# A nanobody against a surface-adhesin E family protein of Acinetobacter bereziniae

Target sequence: FNCMKKFIYILGVIVFCSEAAAKSDWLEMGRTDEFNYFINVPSVKNINVYGKPIIQAWIKMEIYNDITKDGLSVGDYSLLLYHINCEDETIGLKSSTDYKSNGKTLGRSLNYTYVEMKDVIPNSIGQGILSYGCAAIEYKNSK

Starting nanobody (VHH): EVQLVESGGGVVQPGGSLRLSCVASRIYFQFSVMAWYRQTPGNQRDWLATIFSGGATLYADSVKGRFTVSRDNAKNTVYLQMNSLRPEDTALYYCRDPNGNYWGQGTLVTVSS

Backbone model:
């Protein structure tokens, strides 16, 4: 059975075909002791921040090893919106929102009007964000 | 910082295959990303394929299904397997880290009968 799960309307008849066939929007980047990190390649895009060409990327930070936190469990995650400057090799956090594994928000979010751009530390998650974002934008620009 | 040496180019007939190599002096395994590009005279470099540290890959539509990128971290080497080559694949081929500024001299591929 190889049916795409899509909702298709045909003259008042709803035909459901699943799109669940083997698509993931999140590319694994790497891990720290507690968190697994992913980048959403489809959503990577160029933006213009006060005349500067910046790349915007969504990062997921997911608990895979619950070492330190009460009330949080394996599978709970944060969605982080990063600004990336490939030429300067800097990144900055624009926003952050926390979620339970079922996708329900925990009501904790941050959003910065001004994004502080910082140099990346080699072999850190920040290096991963820079490297993966700058690679993903080439793919996106090719489409 | 990182030096890149491309090799494996040559002359091949249409429909043929070549395997390109890219040896880097240093690759950061956990987050290293390497990509292949090509350039014809008078044109901008075209992105072809990317391989991420975990082995995931992305391809430009023009080469998807014909080219395969792979990596051997023990050898600090990235490969581009090019199959079903066409005359329009004739170009100078480069590899590099997409977020860096490290262009090598490239390796020439000529596809002609």

The site on this surface-adhesin E family protein combines a helical face, from I125 to S142, with strand residues L27, M29, G30, R31 and E89 and loop residues N123, S124 and K143. Residues are numbered sequentially along each chain, without an antibody scheme. All structures and changes in binding described here come from computation, not measurement.

In the starting design, F31 of the binder's CDR1 lies between target M29 and the start of the helix, while binder V33 rests against target S131 and Y132. In CDR2, F52 meets target L27, Y132 and A135, and binder L58 meets target Y139. CDR3 reaches the helix through P98 and N99, and the binder's framework engages its far end.

Each trial makes an edit to the best design so far, called the reference, and is judged against it.

## CDR1 and CDR2 at the strand and helix

Trial 1. Following F52H in CDR2, the complex shows greatly impaired predicted binding. The binder's phenylalanine bridges L27 on the target strand and Y132 and A135 on the helix, whereas the histidine variant cannot be placed reliably. A smaller, more polar ring is probably a poor match for this hydrophobic patch. The starting design remains the reference.

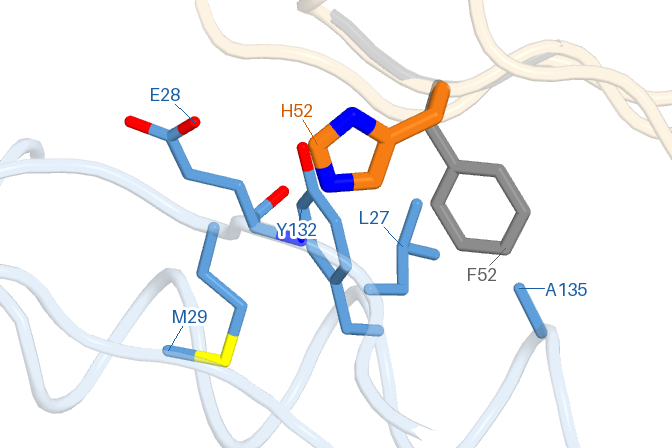
F52H laid onto the reference pose, with the old side chain in gray, the new one in orange and target L27, E28, M29, Y132 and A135 in blue. Here and below, any dashes link polar atoms that lie close in one sampled model; the text follows the consensus of the predictions, so the two can differ.

Trial 2. F29S in CDR1 is a predicted gain for binding. The phenylalanine has no lasting contact with the target, but serine forms a hydrogen bond to target N123, in the loop before the helix. A small hydroxyl group plausibly suits this polar edge better than an unengaged aromatic ring. The edit enters the reference.

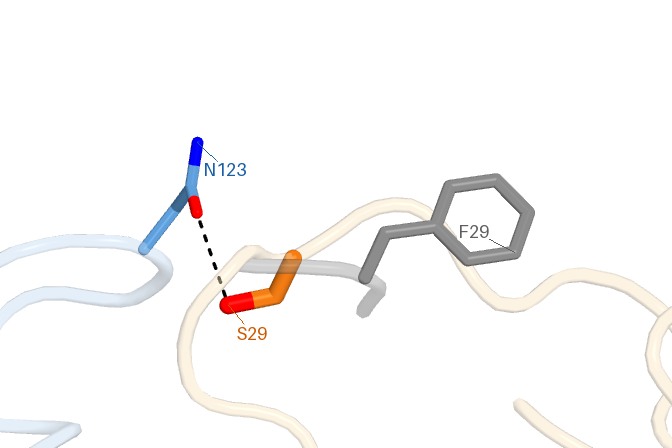
F29S beside target N123.

Trial 3. The modelled effect of F52I on binding is strongly detrimental, and the edit is dropped. In place of the ring's defined seat on target L27, Y132 and A135, there is no dependable arrangement of the complex. Isoleucine is hydrophobic but branches close to the backbone, which suggests that the patch needs shape and reach as well as nonpolar character.

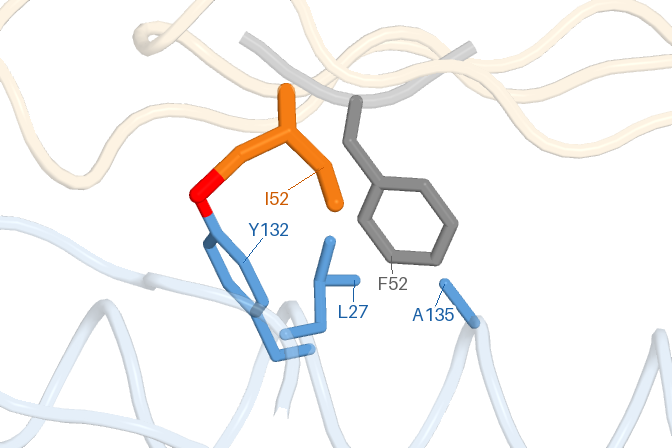
F52I with target L27, Y132 and A135.

Trial 4. Our model estimates that G54I in CDR2 diminishes binding. Glycine only grazes target Y132, while isoleucine lies against target E28. The new contact puts a nonpolar group next to an acidic residue, and the loop may also depend on backbone angles that glycine adopts easily. The reference keeps G54.

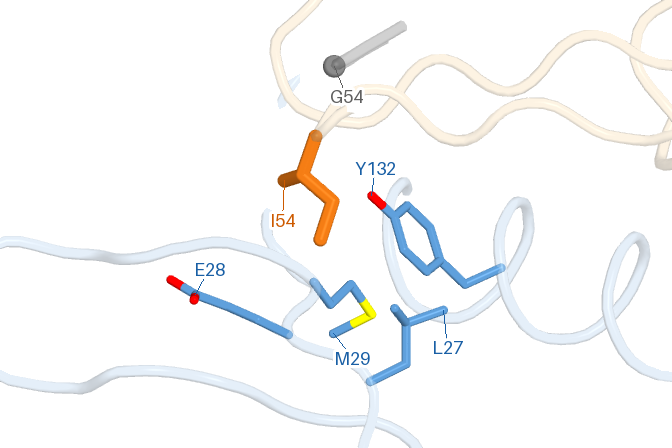
G54I among target L27, E28, M29 and Y132.

Trial 5. Following S53Y in CDR2, the complex is predicted to bind better. Serine makes a hydrogen bond to target Y132, but the new tyrosine only brushes that residue. The hydrogen bond from binder S29 to target N123 also disappears, so the contacts do not explain the gain. S53Y joins F29S in the reference.

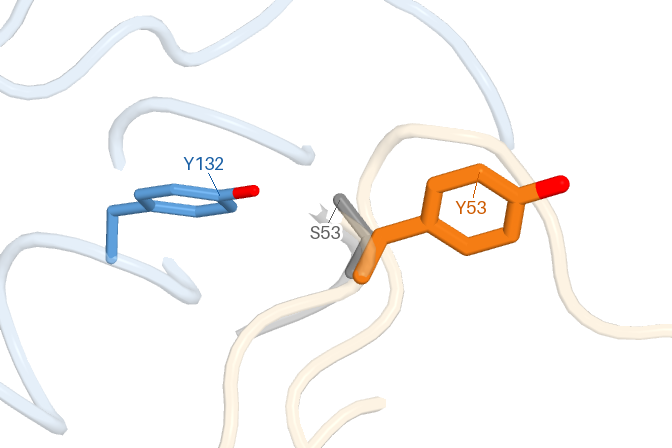
S53Y next to target Y132.

Trial 6. F52V is a large loss for computed binding and is not kept. The phenylalanine spans target L27, Y132 and A135; with valine, the model finds no convincing way to seat the binder. This short, branched side chain probably cannot cover the distance between strand and helix.

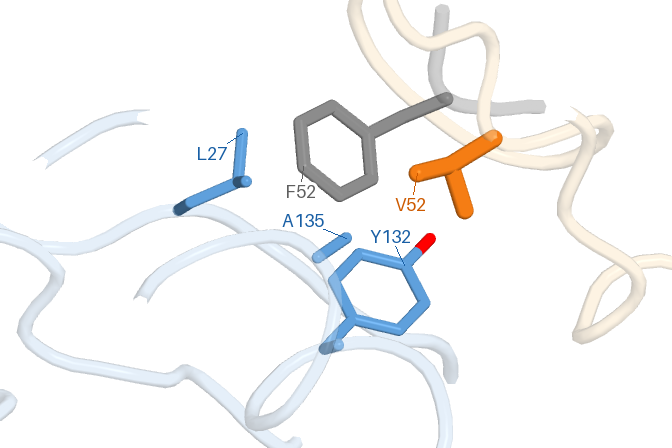
F52V with target L27, Y132 and A135.

Trial 7. The predicted effect of F52R on binding is severely detrimental, so F52 stays. The variant's placement is too uncertain to say what replaces the ring's contacts with target L27, Y132 and A135. Arginine has ample length, but it would likely bring a charge into a largely nonpolar patch, where shedding water is costly.

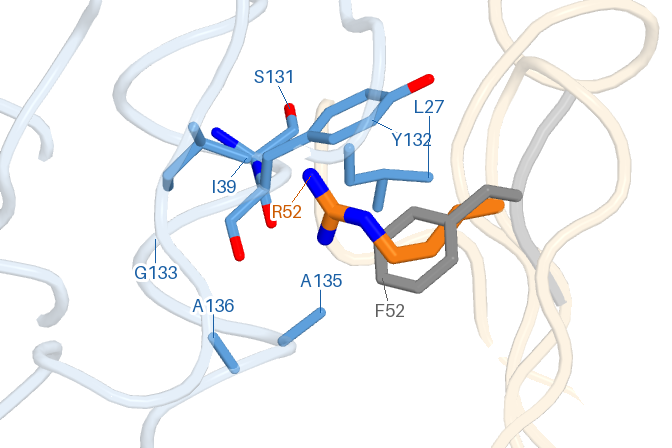
F52R laid onto the reference pose, with target residues including L27, I39, Y132 and A135.

## CDR3 and the other loops along the helix

Trial 8. Our model estimates that N101S in CDR3 weakens binding. Neither side chain holds a steady contact with the target. Elsewhere, binder V33 and P98 gain contact with target A135, while binder Q30 loses its hydrogen bond to the backbone of target R31. The cost may therefore be indirect, through a shift in how the loops sit. The reference retains N101.

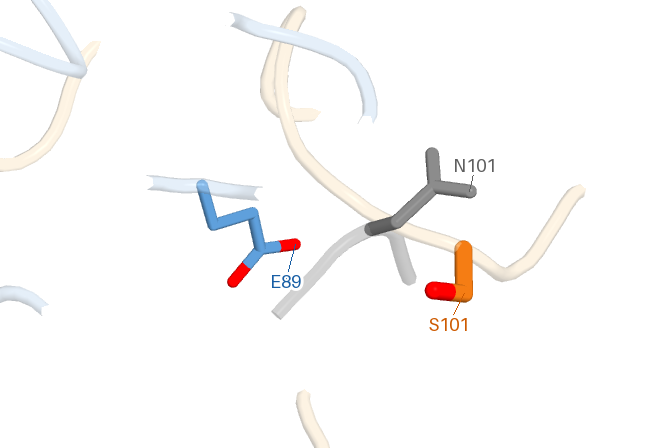
N101S shown with target E89.

Trial 9. Following L58N in CDR2, predicted binding is much poorer, and the edit is set aside. Leucine leans against target Y139, toward the far end of the helix, but the asparagine variant has no trustworthy placement. The two side chains are broadly similar in shape, so the likely problem is the exchange of a hydrocarbon surface for a polar amide beside the aromatic ring.

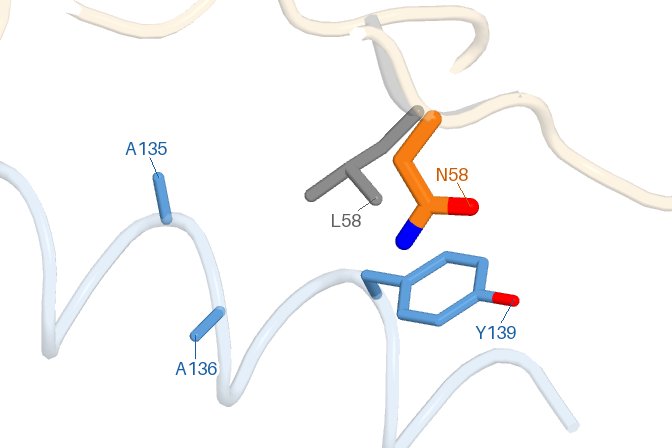
L58N laid onto the reference pose, with target A135, A136 and Y139.

Trial 10. F52L in CDR2 is a large predicted loss for binding. Leucine keeps the contacts with target L27 and Y132 but no longer reaches A135. Binder F31 picks up a contact with target G30, which evidently does not compensate. Leucine seems to fill only part of the space that the flat ring occupies, and the reference is unchanged.

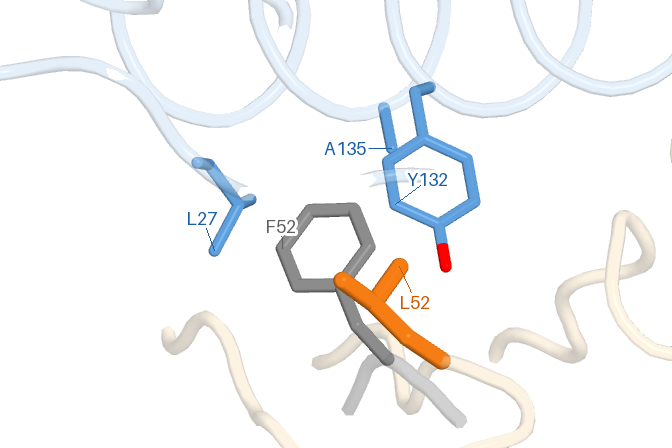
F52L with target L27, Y132 and A135.

Trial 11. The computed effect of P98F in CDR3 on binding is favorable. In the current reference, the proline makes only a glancing contact with target E89. Phenylalanine lies along target S131, C134 and A135, and its backbone forms a hydrogen bond to S131. Binder R96 also gains a salt bridge with target E138.

The ring offers more surface to the helix, and removing proline frees the backbone, so both packing and a loop adjustment may contribute. The reference now carries F29S+S53Y+P98F.

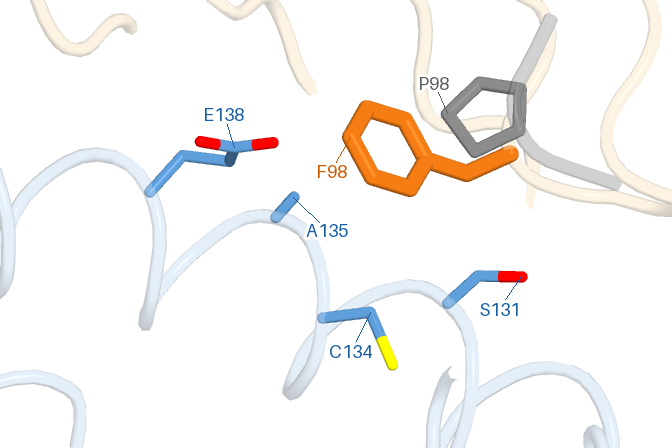
P98F with target S131, C134, A135 and E138.

Trial 12. Our model estimates that V33L in CDR1 sharply diminishes binding. Valine touches target S131 and Y132, and leucine keeps these while adding A135. The contacts alone do not account for the loss. One possibility is that the longer side chain crowds a closely fitted part of the interface. The binder keeps V33.

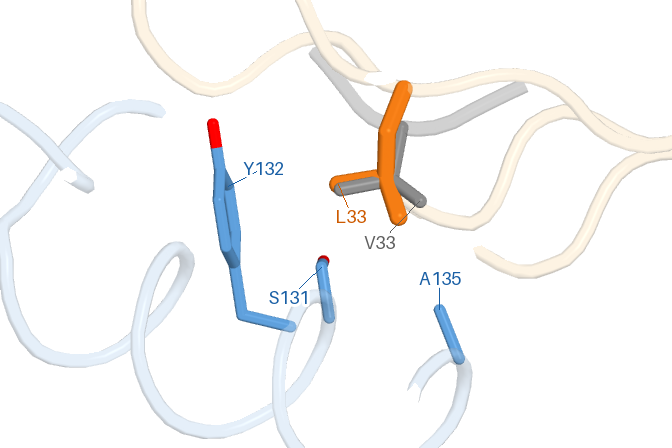
V33L with target S131, Y132 and A135.

Trial 13. Following F98Y, the complex shows essentially unchanged predicted binding. Tyrosine preserves both the backbone hydrogen bond to target S131 and the packing against S131, C134 and A135. The shared ring appears to do the work, with no clear benefit or cost from the hydroxyl. F98 remains in the reference.

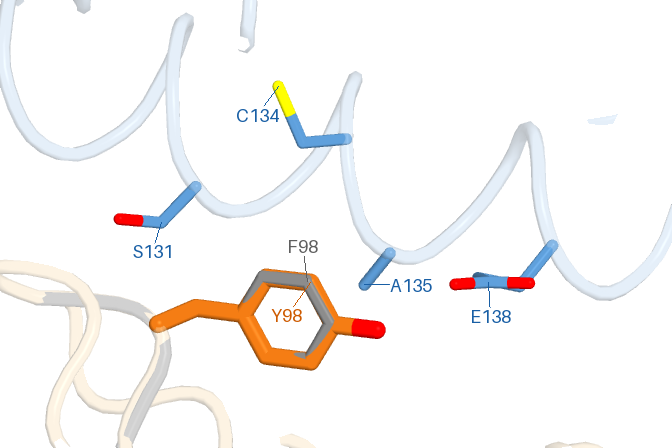
F98Y with target S131, C134, A135 and E138.

## CDR2 and CDR3, from rim to core

Trial 14. Y59N in CDR2 is predicted to be roughly binding-neutral and is not adopted. Tyrosine and asparagine each just skim target Y139. With so little engagement, the aromatic ring at this binder position probably contributes little to the interface.

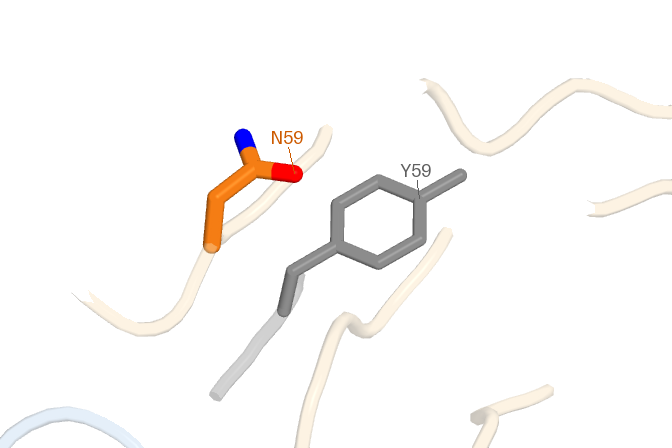
Y59N, with no target residue close enough to be drawn.

Trial 15. The modelled effect of N101Y in CDR3 on binding is about neutral. In this reference the asparagine lightly touches target E89, and tyrosine does no more. The larger side chain apparently finds no useful extra surface at the rim, and N101 stays.

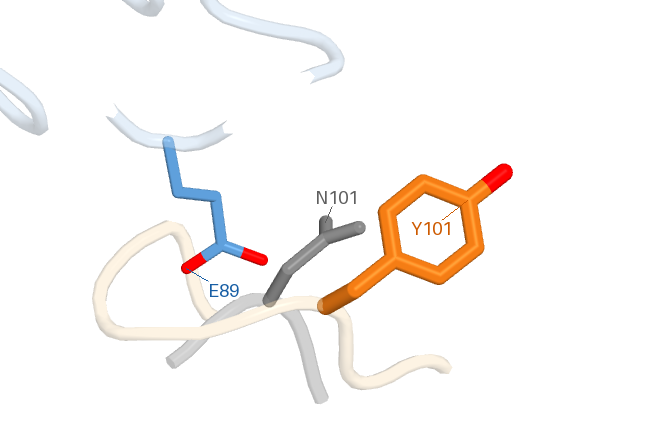
N101Y near target E89.

Trial 16. Our model estimates that R96T in CDR3 greatly reduces binding. Arginine forms a salt bridge with target E138, whereas the short, uncharged threonine makes no sustained target contact. The hydrogen bonds from binder Q30 to the target R31 backbone and from the binder F98 backbone to target S131 are lost too, as is the contact of binder F31 with target M29. Such scattered losses suggest that the arginine helps hold the whole binder in position, and it is retained.

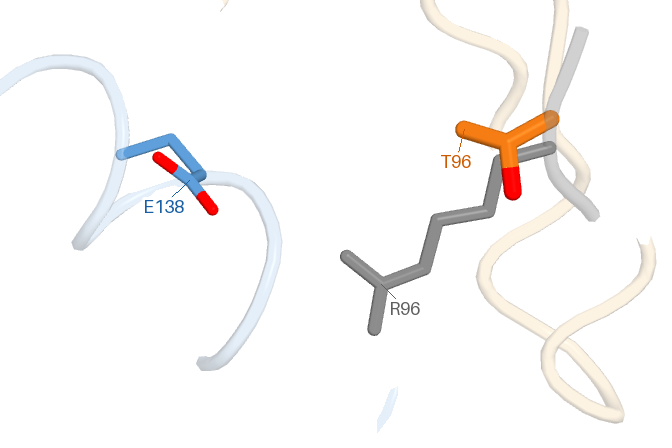
R96T with target E138.

Trial 17. Following F52L, now made in a reference that contains F98, the complex shows impaired predicted binding. As before, leucine meets target L27 and Y132 but misses A135, which phenylalanine reaches. The loss is less severe than in trial 10, perhaps because binder F98 now supplies another hold on the helix. The reference keeps F52.

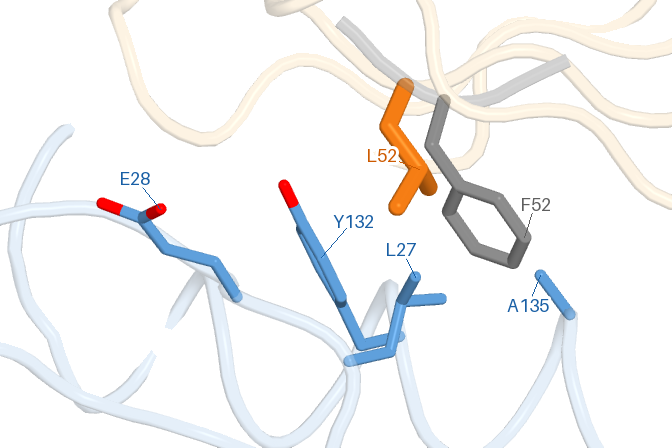
F52L with target L27, E28, Y132 and A135.

## The whole interface

The best design is F29S+S53Y+P98F. It is predicted to bind far better than the starting nanobody, and its interface is modelled with confidence.

Final sequence: EVQLVESGGGVVQPGGSLRLSCVASRIYSQFSVMAWYRQTPGNQRDWLATIFYGGATLYADSVKGRFTVSRDNAKNTVYLQMNSLRPEDTALYYCRDFNGNYWGQGTLVTVSS

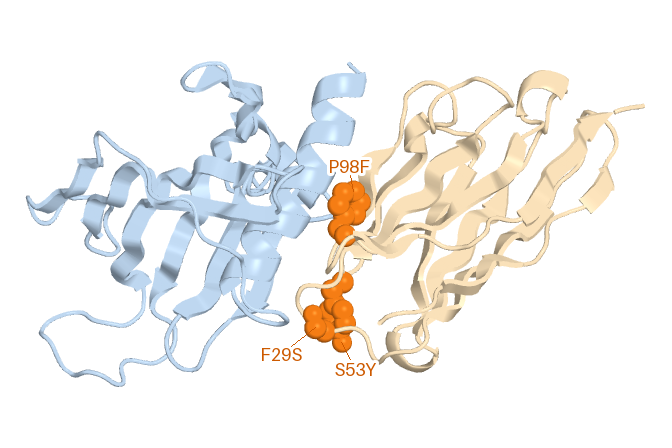
The final complex, with the target in pale blue, the binder in pale orange and the side chains that differ from the start as orange spheres.

The predictions favor a binder that covers the target helix and neighboring strand with closely fitted nonpolar side chains. At binder position 52, phenylalanine spans target L27, Y132 and A135 and outperforms histidine, isoleucine, valine, arginine and leucine. Binder position 98 favors an aromatic ring, either phenylalanine or tyrosine, against target S131, C134 and A135. Leucine suits binder position 58 beside target Y139, and the compact valine suits position 33. Alongside this packing, the predictions favor arginine at binder position 96, paired with target E138.

Other contacts in the final model are untested by edits. Binder Q30 and F31 hold the target strand and the start of the helix, and binder N99 meets target Q127 and S131. In the binder's framework, Y37 and W47 engage the helix around target E138, and D61 forms a salt bridge with target K143.

At the binder's margins, the predictions prefer S29, Y53 and G54, although the final model shows no substantial target contact for them. Position 59 tolerates asparagine, and position 101 tolerates tyrosine but fares worse with serine. The changes they most disfavor are replacing the phenyl ring at 52, putting a polar amide at 58, lengthening the side chain at 33 and giving up the long, positively charged side chain at 96.